The target is a leucine-rich repeat domain-containing protein from Treponema sp., and the sequence used here may be just one domain of it.

Target sequence: ISVLGNEELPVNHLEFIRCPKLEDLEEFPSKFPNLTYLKFDHCKNIKDYSPLAKLKNLEELHIFESAPIADFSFLREMEKLSSVRIFKTKVIASDTTILDEIPAKVELCLTD

The binder is an 83-residue minibinder, starting from this sequence: QKFKVKNYILNPELQEVINALDDFEVIDKDDVEYYDYPIEDGQIIELMFDKDDDRYILLTFYLDENNKIYKVILSFEEVEEEQ

Predicted structure:
């Protein structure tokens, strides 16, 4: 099996700011498995956040002014998550009860 | 002094991160400008991928005193007139 260099990139903190081409996150966790901090800021075209469930080491997730969140179920699988901040981002999920049930601190500030 | 670097591979670890991000189709590997800034606890390396006169992609690497990458920021920027 051919590997594109190091199988585990040492990057633990990654931020995407105003990235319009960032749409499909399906292969993202395999490239950055060691992330502890992930931020999306003004990333308006992300189609689905559910692939983030595979980031088993993630401790902080920040979603600022980014694509709407349609489903929170992926947070249940992120066992090391300690902080989730969702700021000025539309929430269209029909079930938000998970936000009260996960151990992470959830800060939700949708709009003015 | 800033200059464009063609076919540069100065640090293999940076190249692997660039390749990983490129697989998501968020970076176009056209002309790349490389900038290196010392900081108190290491250095910052900025790669600027020009899109056109008014837009660019900025990839910022934070490296510690052992030249290990610990933070990466990918941003799409526009050159704005002052106001």
């Amino acid at each position: 099996i051919s590997v594109l260099g190091n199988e585990e990139l040492p990057v633990n903190h990654l931020e995407f700011i105003r990235c319009p081409k960032l749409e499909d996150l399906e292969e993202f966790p395999s490239k950055f498995p060691n992330l502890t901090y992930l931020k999306f800021d003004h990333c308006k075209n992300i189609k689905d956040y559910s692939p983030l469930a595979k980031l088993k080491n993630l401790e902080e997730l920040h979603i600022f002014e980014s694509a709407p969140i349609a489903d929170f179920s992926f947070l249940r699988e992120m066992e090391k998550l300690s902080s989730v901040r969702i700021f000025k981002t539309k929430v269209i999920a029909s079930d938000t009860t998970i936000l009260d049930e996960i151990p992470a601190k959830v800060e939700l500030c949708l709009t003015d | 002094q800033k200059f464009k670097v063609k076919n540069y591979i100065l640090n293999p670890e940076l190249q692997e991160v660039i390749n990983a991000l490129d697989d998501f189709e968020v970076i176009d590997k056209d002309d790349v400008e490389y900038y290196d800034y010392p900081i108190e606890d290491g250095q910052i390396i900025e790669l600027m991928f020009d899109k056109d006169d008014d837009r660019y992609i900025l990839l910022t690497f934070y490296l510690d005193e052992n030249n290990k990458i610990y933070k990466v920021i990918l941003s799409f920027e526009e050159v704005e007139e002052e106001q």

The site includes a target strand running from H13 to I17, the loops on either side, and helical residues F28 and K31. The binder's third strand pairs with that strand through backbone hydrogen bonds, while its second helix lies against target F16, F28, K31 and F32.

None of these binders was made or tested, so all structures and binding effects are computed predictions. Each mutant is compared with the working design, meaning the best one so far.

Is the predicted effect of V72H on affinity positive, negative, or null?

Result: Strongly negative. Binder V72, in the third strand, packs against target V11 and L14 and forms backbone hydrogen bonds with H13 and E15. The mutant has no reliable pose, so its contacts are unknown. A larger, polar ring probably suits this hydrophobic spot poorly.

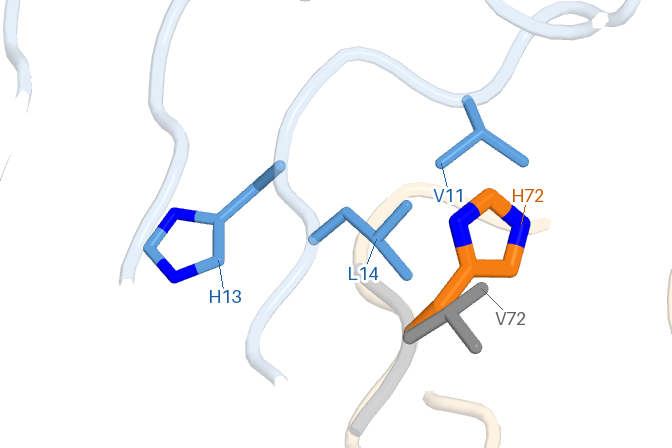
V72H laid onto the earlier design's pose, with the old side chain gray, the new one orange, and target V11, H13 and L14 blue. Throughout, dashed lines are the polar contacts of just the one model drawn; some don't hold up in repeat predictions, and the text doesn't count them.

In predicted binding, is E16S an improvement or a regression?

Result: Neither; it performs on par. Binder E16, in the second helix, only grazes target L9, as does serine. Its charge and length seem to matter little.

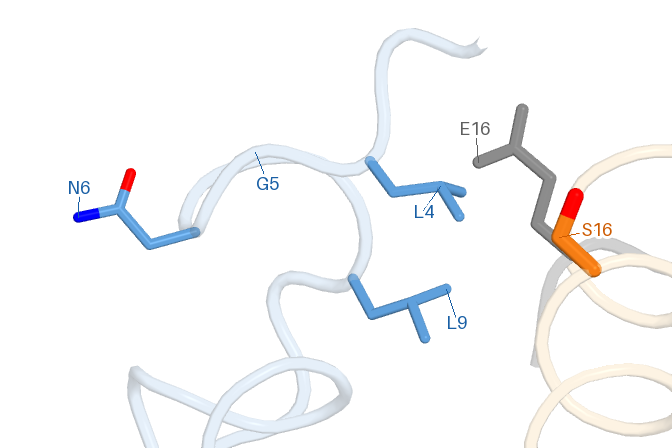
E16S with target L4, G5, N6 and L9.

For I69M, in which direction does modelled binding move?

Result: There is no clear change. Binder I69, in a loop, lightly brushes target P10 and V11. The longer methionine packs against them, but binder Y70 loses its backbone hydrogen bond with target H13. Gain and loss may cancel.

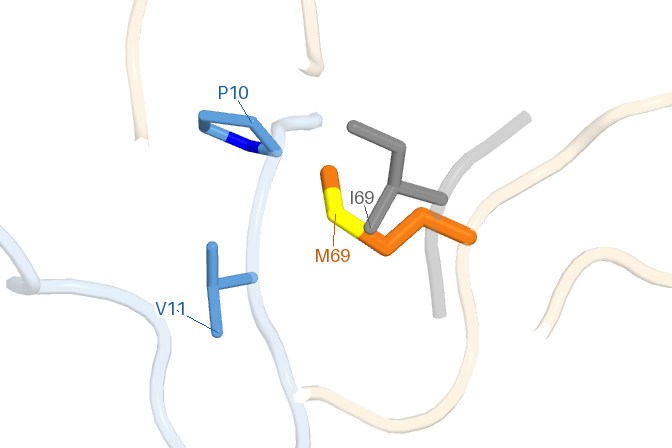
I69M with target P10 and V11.

Which is expected to bind more strongly, L74I or the working design?

Result: Neither; they look equivalent. Binder L74, in the third strand, makes backbone hydrogen bonds with target E15 and I17 and packs against F16 and C19. Isoleucine keeps all this and also reaches target L14, while binder E16 settles against target L9. Either branched hydrophobic side chain appears to serve.

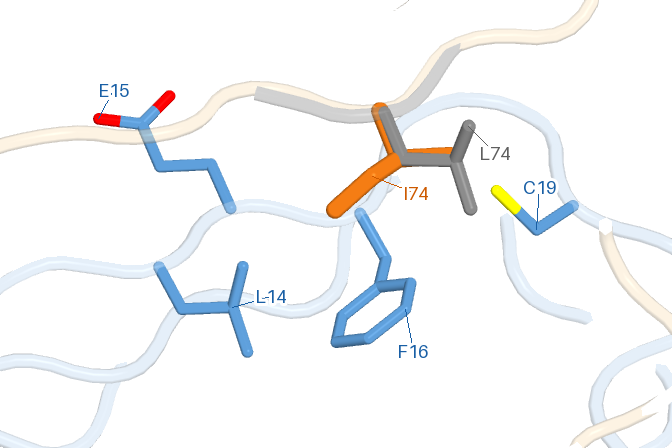
L74I with target L14, E15, F16 and C19.

Does E77N have a positive, negative, or null effect on computed affinity?

Result: Null. Binder E77, late in the third strand, forms a salt bridge with target R18, and asparagine substitutes a hydrogen bond. A neutral polar partner seems sufficient for this arginine.

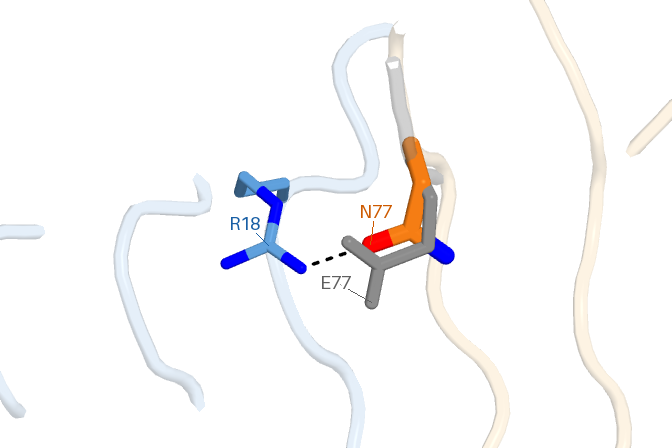
E77N with target R18.

Is E16N a predicted improvement or regression over the working design?

Result: Neither. Asparagine rests against target L9, which the binder's glutamate hardly reaches. The closer contact brings no evident benefit, suggesting that it is peripheral.

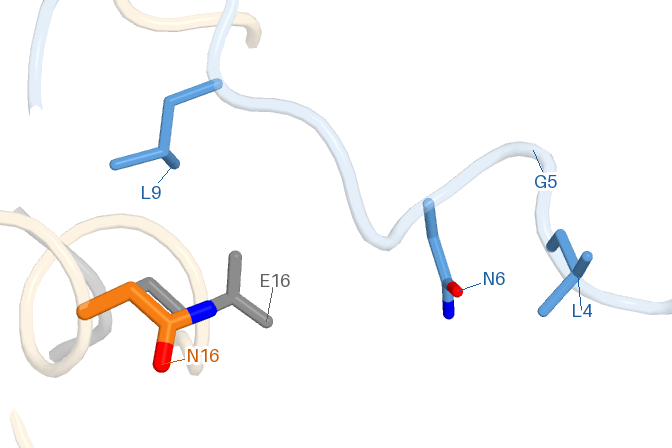
E16N with target L4, G5, N6 and L9.

Which way is binding expected to go with I73W?

Result: Downward. Binder I73, in the third strand, lies against target E15 and I17. Tryptophan retains that packing and adds a hydrogen bond to E15, but binder F76 loses a backbone hydrogen bond to target R18. The bulky ring may disturb the strand further along.

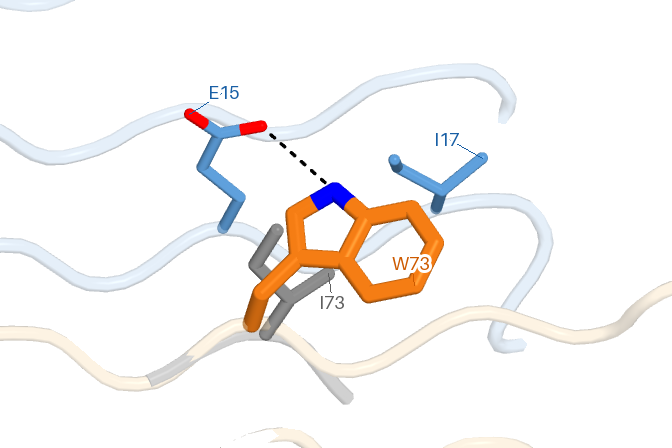
I73W with target E15 and I17.

Rank F24R against the working design: which has the stronger predicted binding?

Result: The working design. Binder F24, in the second helix, packs against target F28. With arginine, the binder adopts a different pose, and the new side chain only skims target E7 and K31. Placing a charge at a hydrophobic contact, near a lysine, plausibly unseats the helix.

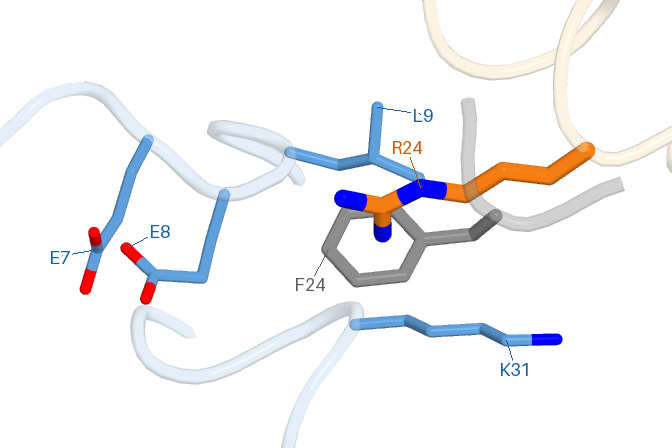
F24R, with the old binder laid onto the new pose, and target E7, E8, L9 and K31.

Is the modelled effect of F76E on affinity positive, negative, or null?

Result: Positive, and this mutant becomes the working design. Binder F76, in the third strand, hydrogen-bonds through its backbone to target I17 and R18 and packs against R18, C19 and P20. Glutamate keeps the backbone bonds and the R18 packing but gives up C19 and P20 in this model. Elsewhere, binder E16 gains contact with target L9. An acid may suit the positive surroundings of target R18 and K21, although no new salt bridge appears and the contacts do not fully explain the gain.

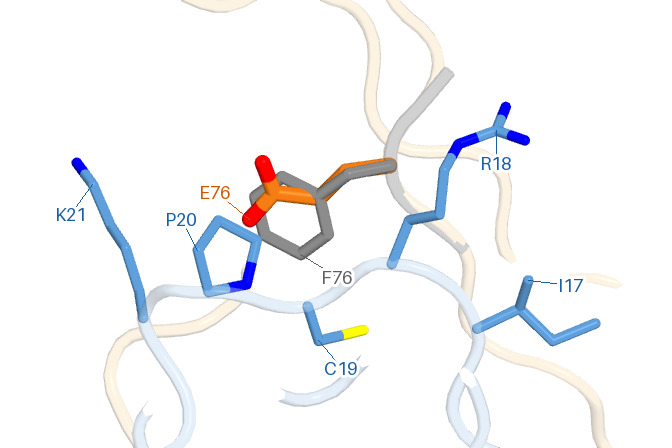
F76E with target I17, R18, C19, P20 and K21.

For computed binding, is K71I an improvement or a regression?

Result: A large regression. Binder K71, early in the third strand, lies against target H13, and the isoleucine mutant cannot be placed with confidence. Lysine's long, flexible, charged side chain may fit here in a way that a short, branched one cannot.

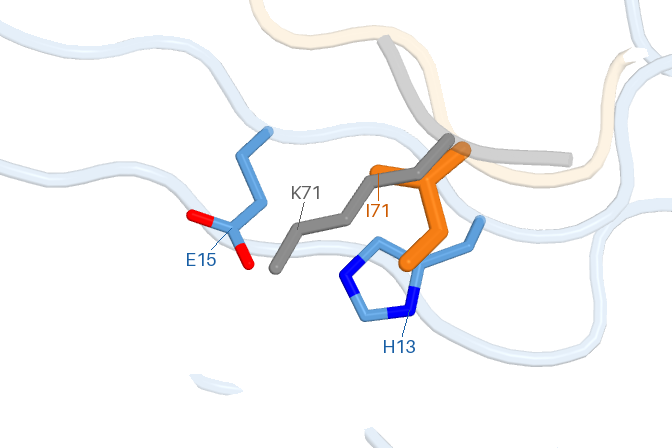
K71I with target H13 and E15.

For K71R, what is the direction of any predicted change in binding?

Result: Downward. Arginine keeps the lysine's contact with target H13 and adds packing and a salt bridge with E15, but the pose shifts. Binder V17 picks up target P10, and binder F49 and I57 reach target V3. Meanwhile, binder A20 leaves target K31 and F32, and binder E16 leaves target L9. Positive charge alone seems insufficient, and the new bridge may come at the expense of the helix's seating.

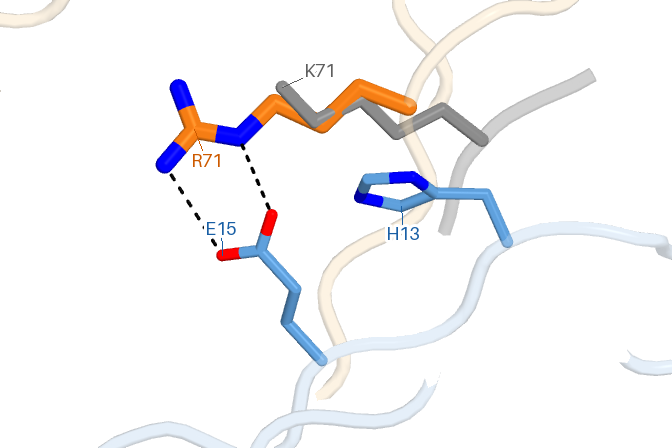
K71R with target H13 and E15.

Which should bind more strongly in the model, S75A or the working design?

Result: They look equivalent. Binder S75, in the third strand, packs against target I17, and alanine does likewise. The hydroxyl appears dispensable.

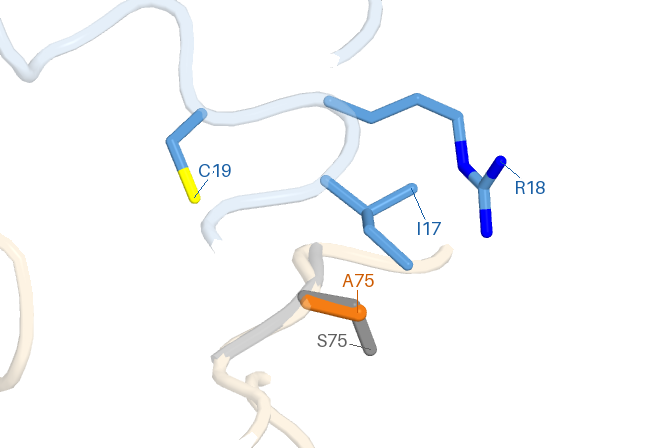
S75A with target I17, R18 and C19.

Is E16Q expected to have a positive, negative, or null effect on affinity?

Result: Null. Binder E16 now rests against target L9, and glutamine preserves that contact without the charge. As with serine and asparagine, the position seems tolerant of polar replacements.

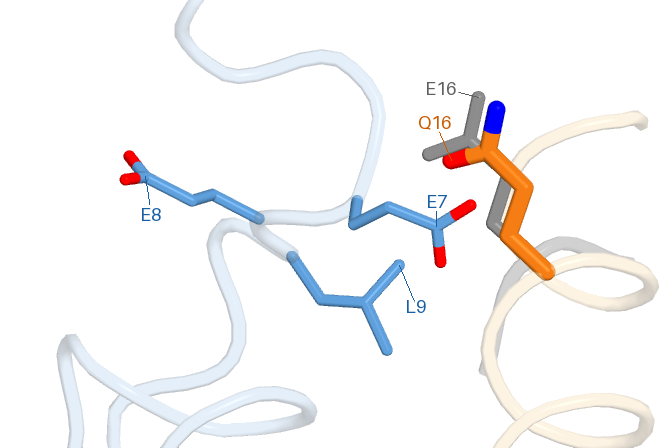
E16Q with target E7, E8 and L9.

In modelled binding, does F24L improve on the working design or fall behind it?

Result: It improves on it and is carried forward alongside F76E. In the working design, binder F24 contacts target L22, E27, F28 and K31. Leucine trades L22 for F32 and keeps the rest. Binder D50 also gains a salt bridge with target K21, while binder K51 no longer sits close to that like charge. A smaller side chain that remains hydrophobic, unlike arginine, may let the helix and nearby loop settle more favorably.

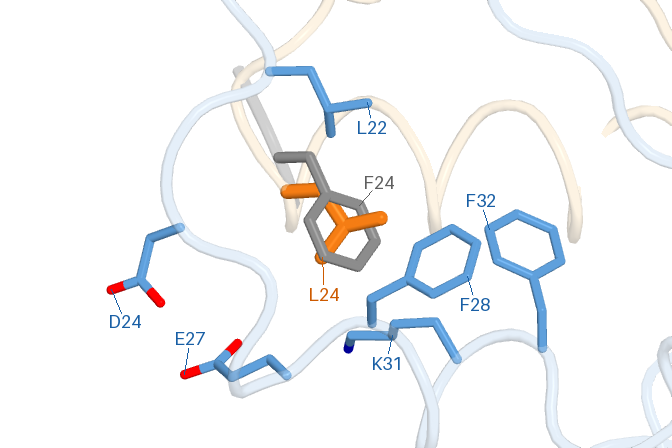
F24L with target L22, D24, E27, F28, K31 and F32.

With V72H made in this working design, which way does predicted binding move?

Result: Sharply downward. This time there is a pose to inspect. Histidine retains the backbone pairing with target H13 and E15, still touches V11, and adds a hydrogen bond to the H13 backbone. However, it loses valine's packing against target L14. Together with the earlier V72H mutant, this suggests that a compact hydrophobic fit matters more here than an added polar bond.

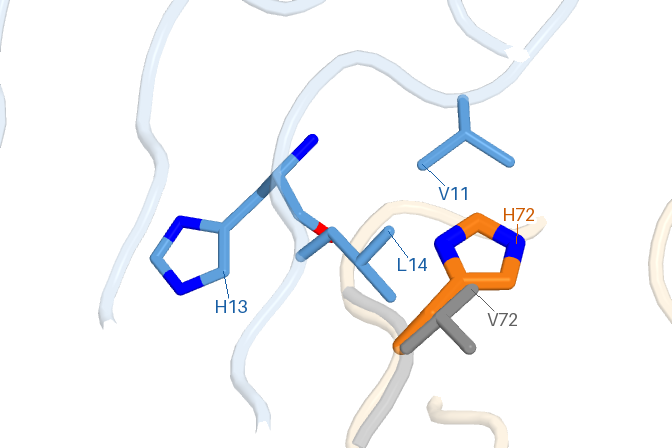
V72H with target V11, H13 and L14.

Rank L74R against the working design: which is predicted to bind more strongly?

Result: The working design. Arginine keeps leucine's backbone bonds with target E15 and I17 and its packing against F16 and C19, but the surroundings change. Binder V26 moves from target K21 to C19, the binder's D50 salt bridge with target K21 breaks, and binder K51 again approaches that lysine. Binder E76 also loses a contact with target P20 that is present in the working design. This hydrophobic spot accepts isoleucine but seems to accommodate a long, charged side chain poorly.

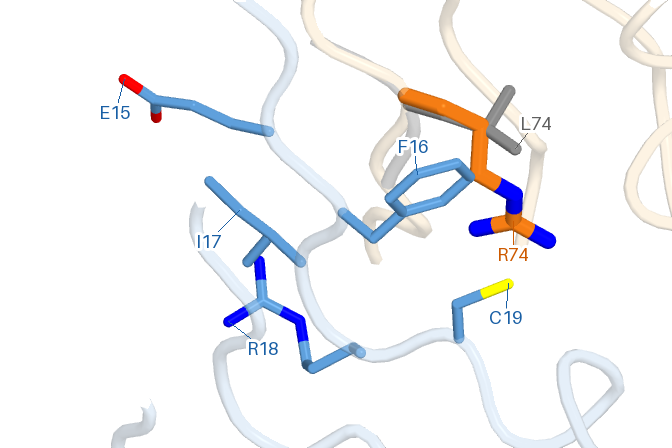
L74R with target E15, F16, I17, R18 and C19.

The best design overall is F24L+F76E, which is predicted to bind far better than the start and has a confidently modelled interface.

Final sequence: QKFKVKNYILNPELQEVINALDDLEVIDKDDVEYYDYPIEDGQIIELMFDKDDDRYILLTFYLDENNKIYKVILSEEEVEEEQ

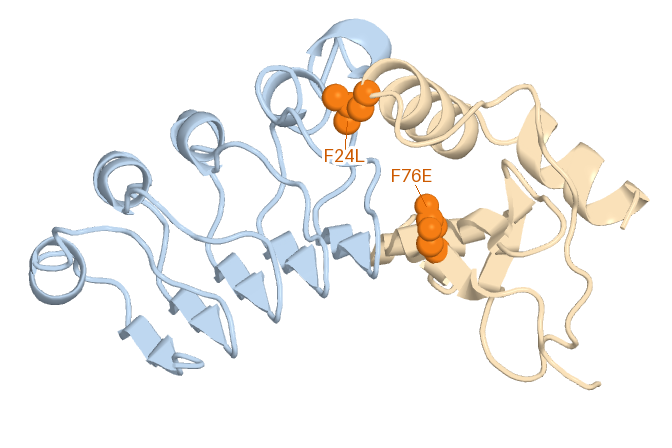
The whole final complex, with the target pale blue, the binder pale orange, and the side chains that differ from the start as orange spheres.

For this target, the predictions favor a binder strand paired with target H13 to I17 through the backbone of binder positions 72, 74 and 76. Along it, they favor lysine at 71, valine at 72 against target V11 and L14, isoleucine over tryptophan at 73, and leucine or isoleucine at 74 against target F16 and C19. Near target R18, glutamate is preferred to phenylalanine at binder position 76.

They also favor a helix seated on target F28, K31 and F32, with leucine at binder position 24. Binder A20, L21 and D23 support that contact in the model, though they were never varied. Binder positions 16, 69, 75 and 77 tolerate the replacements tried.

The predictions argue against arginine at the hydrophobic binder positions 24 and 74, histidine at 72, tryptophan at 73, and isoleucine or arginine at 71. An added hydrogen bond or salt bridge is not expected to help when it costs hydrophobic packing or displaces the rest of the interface.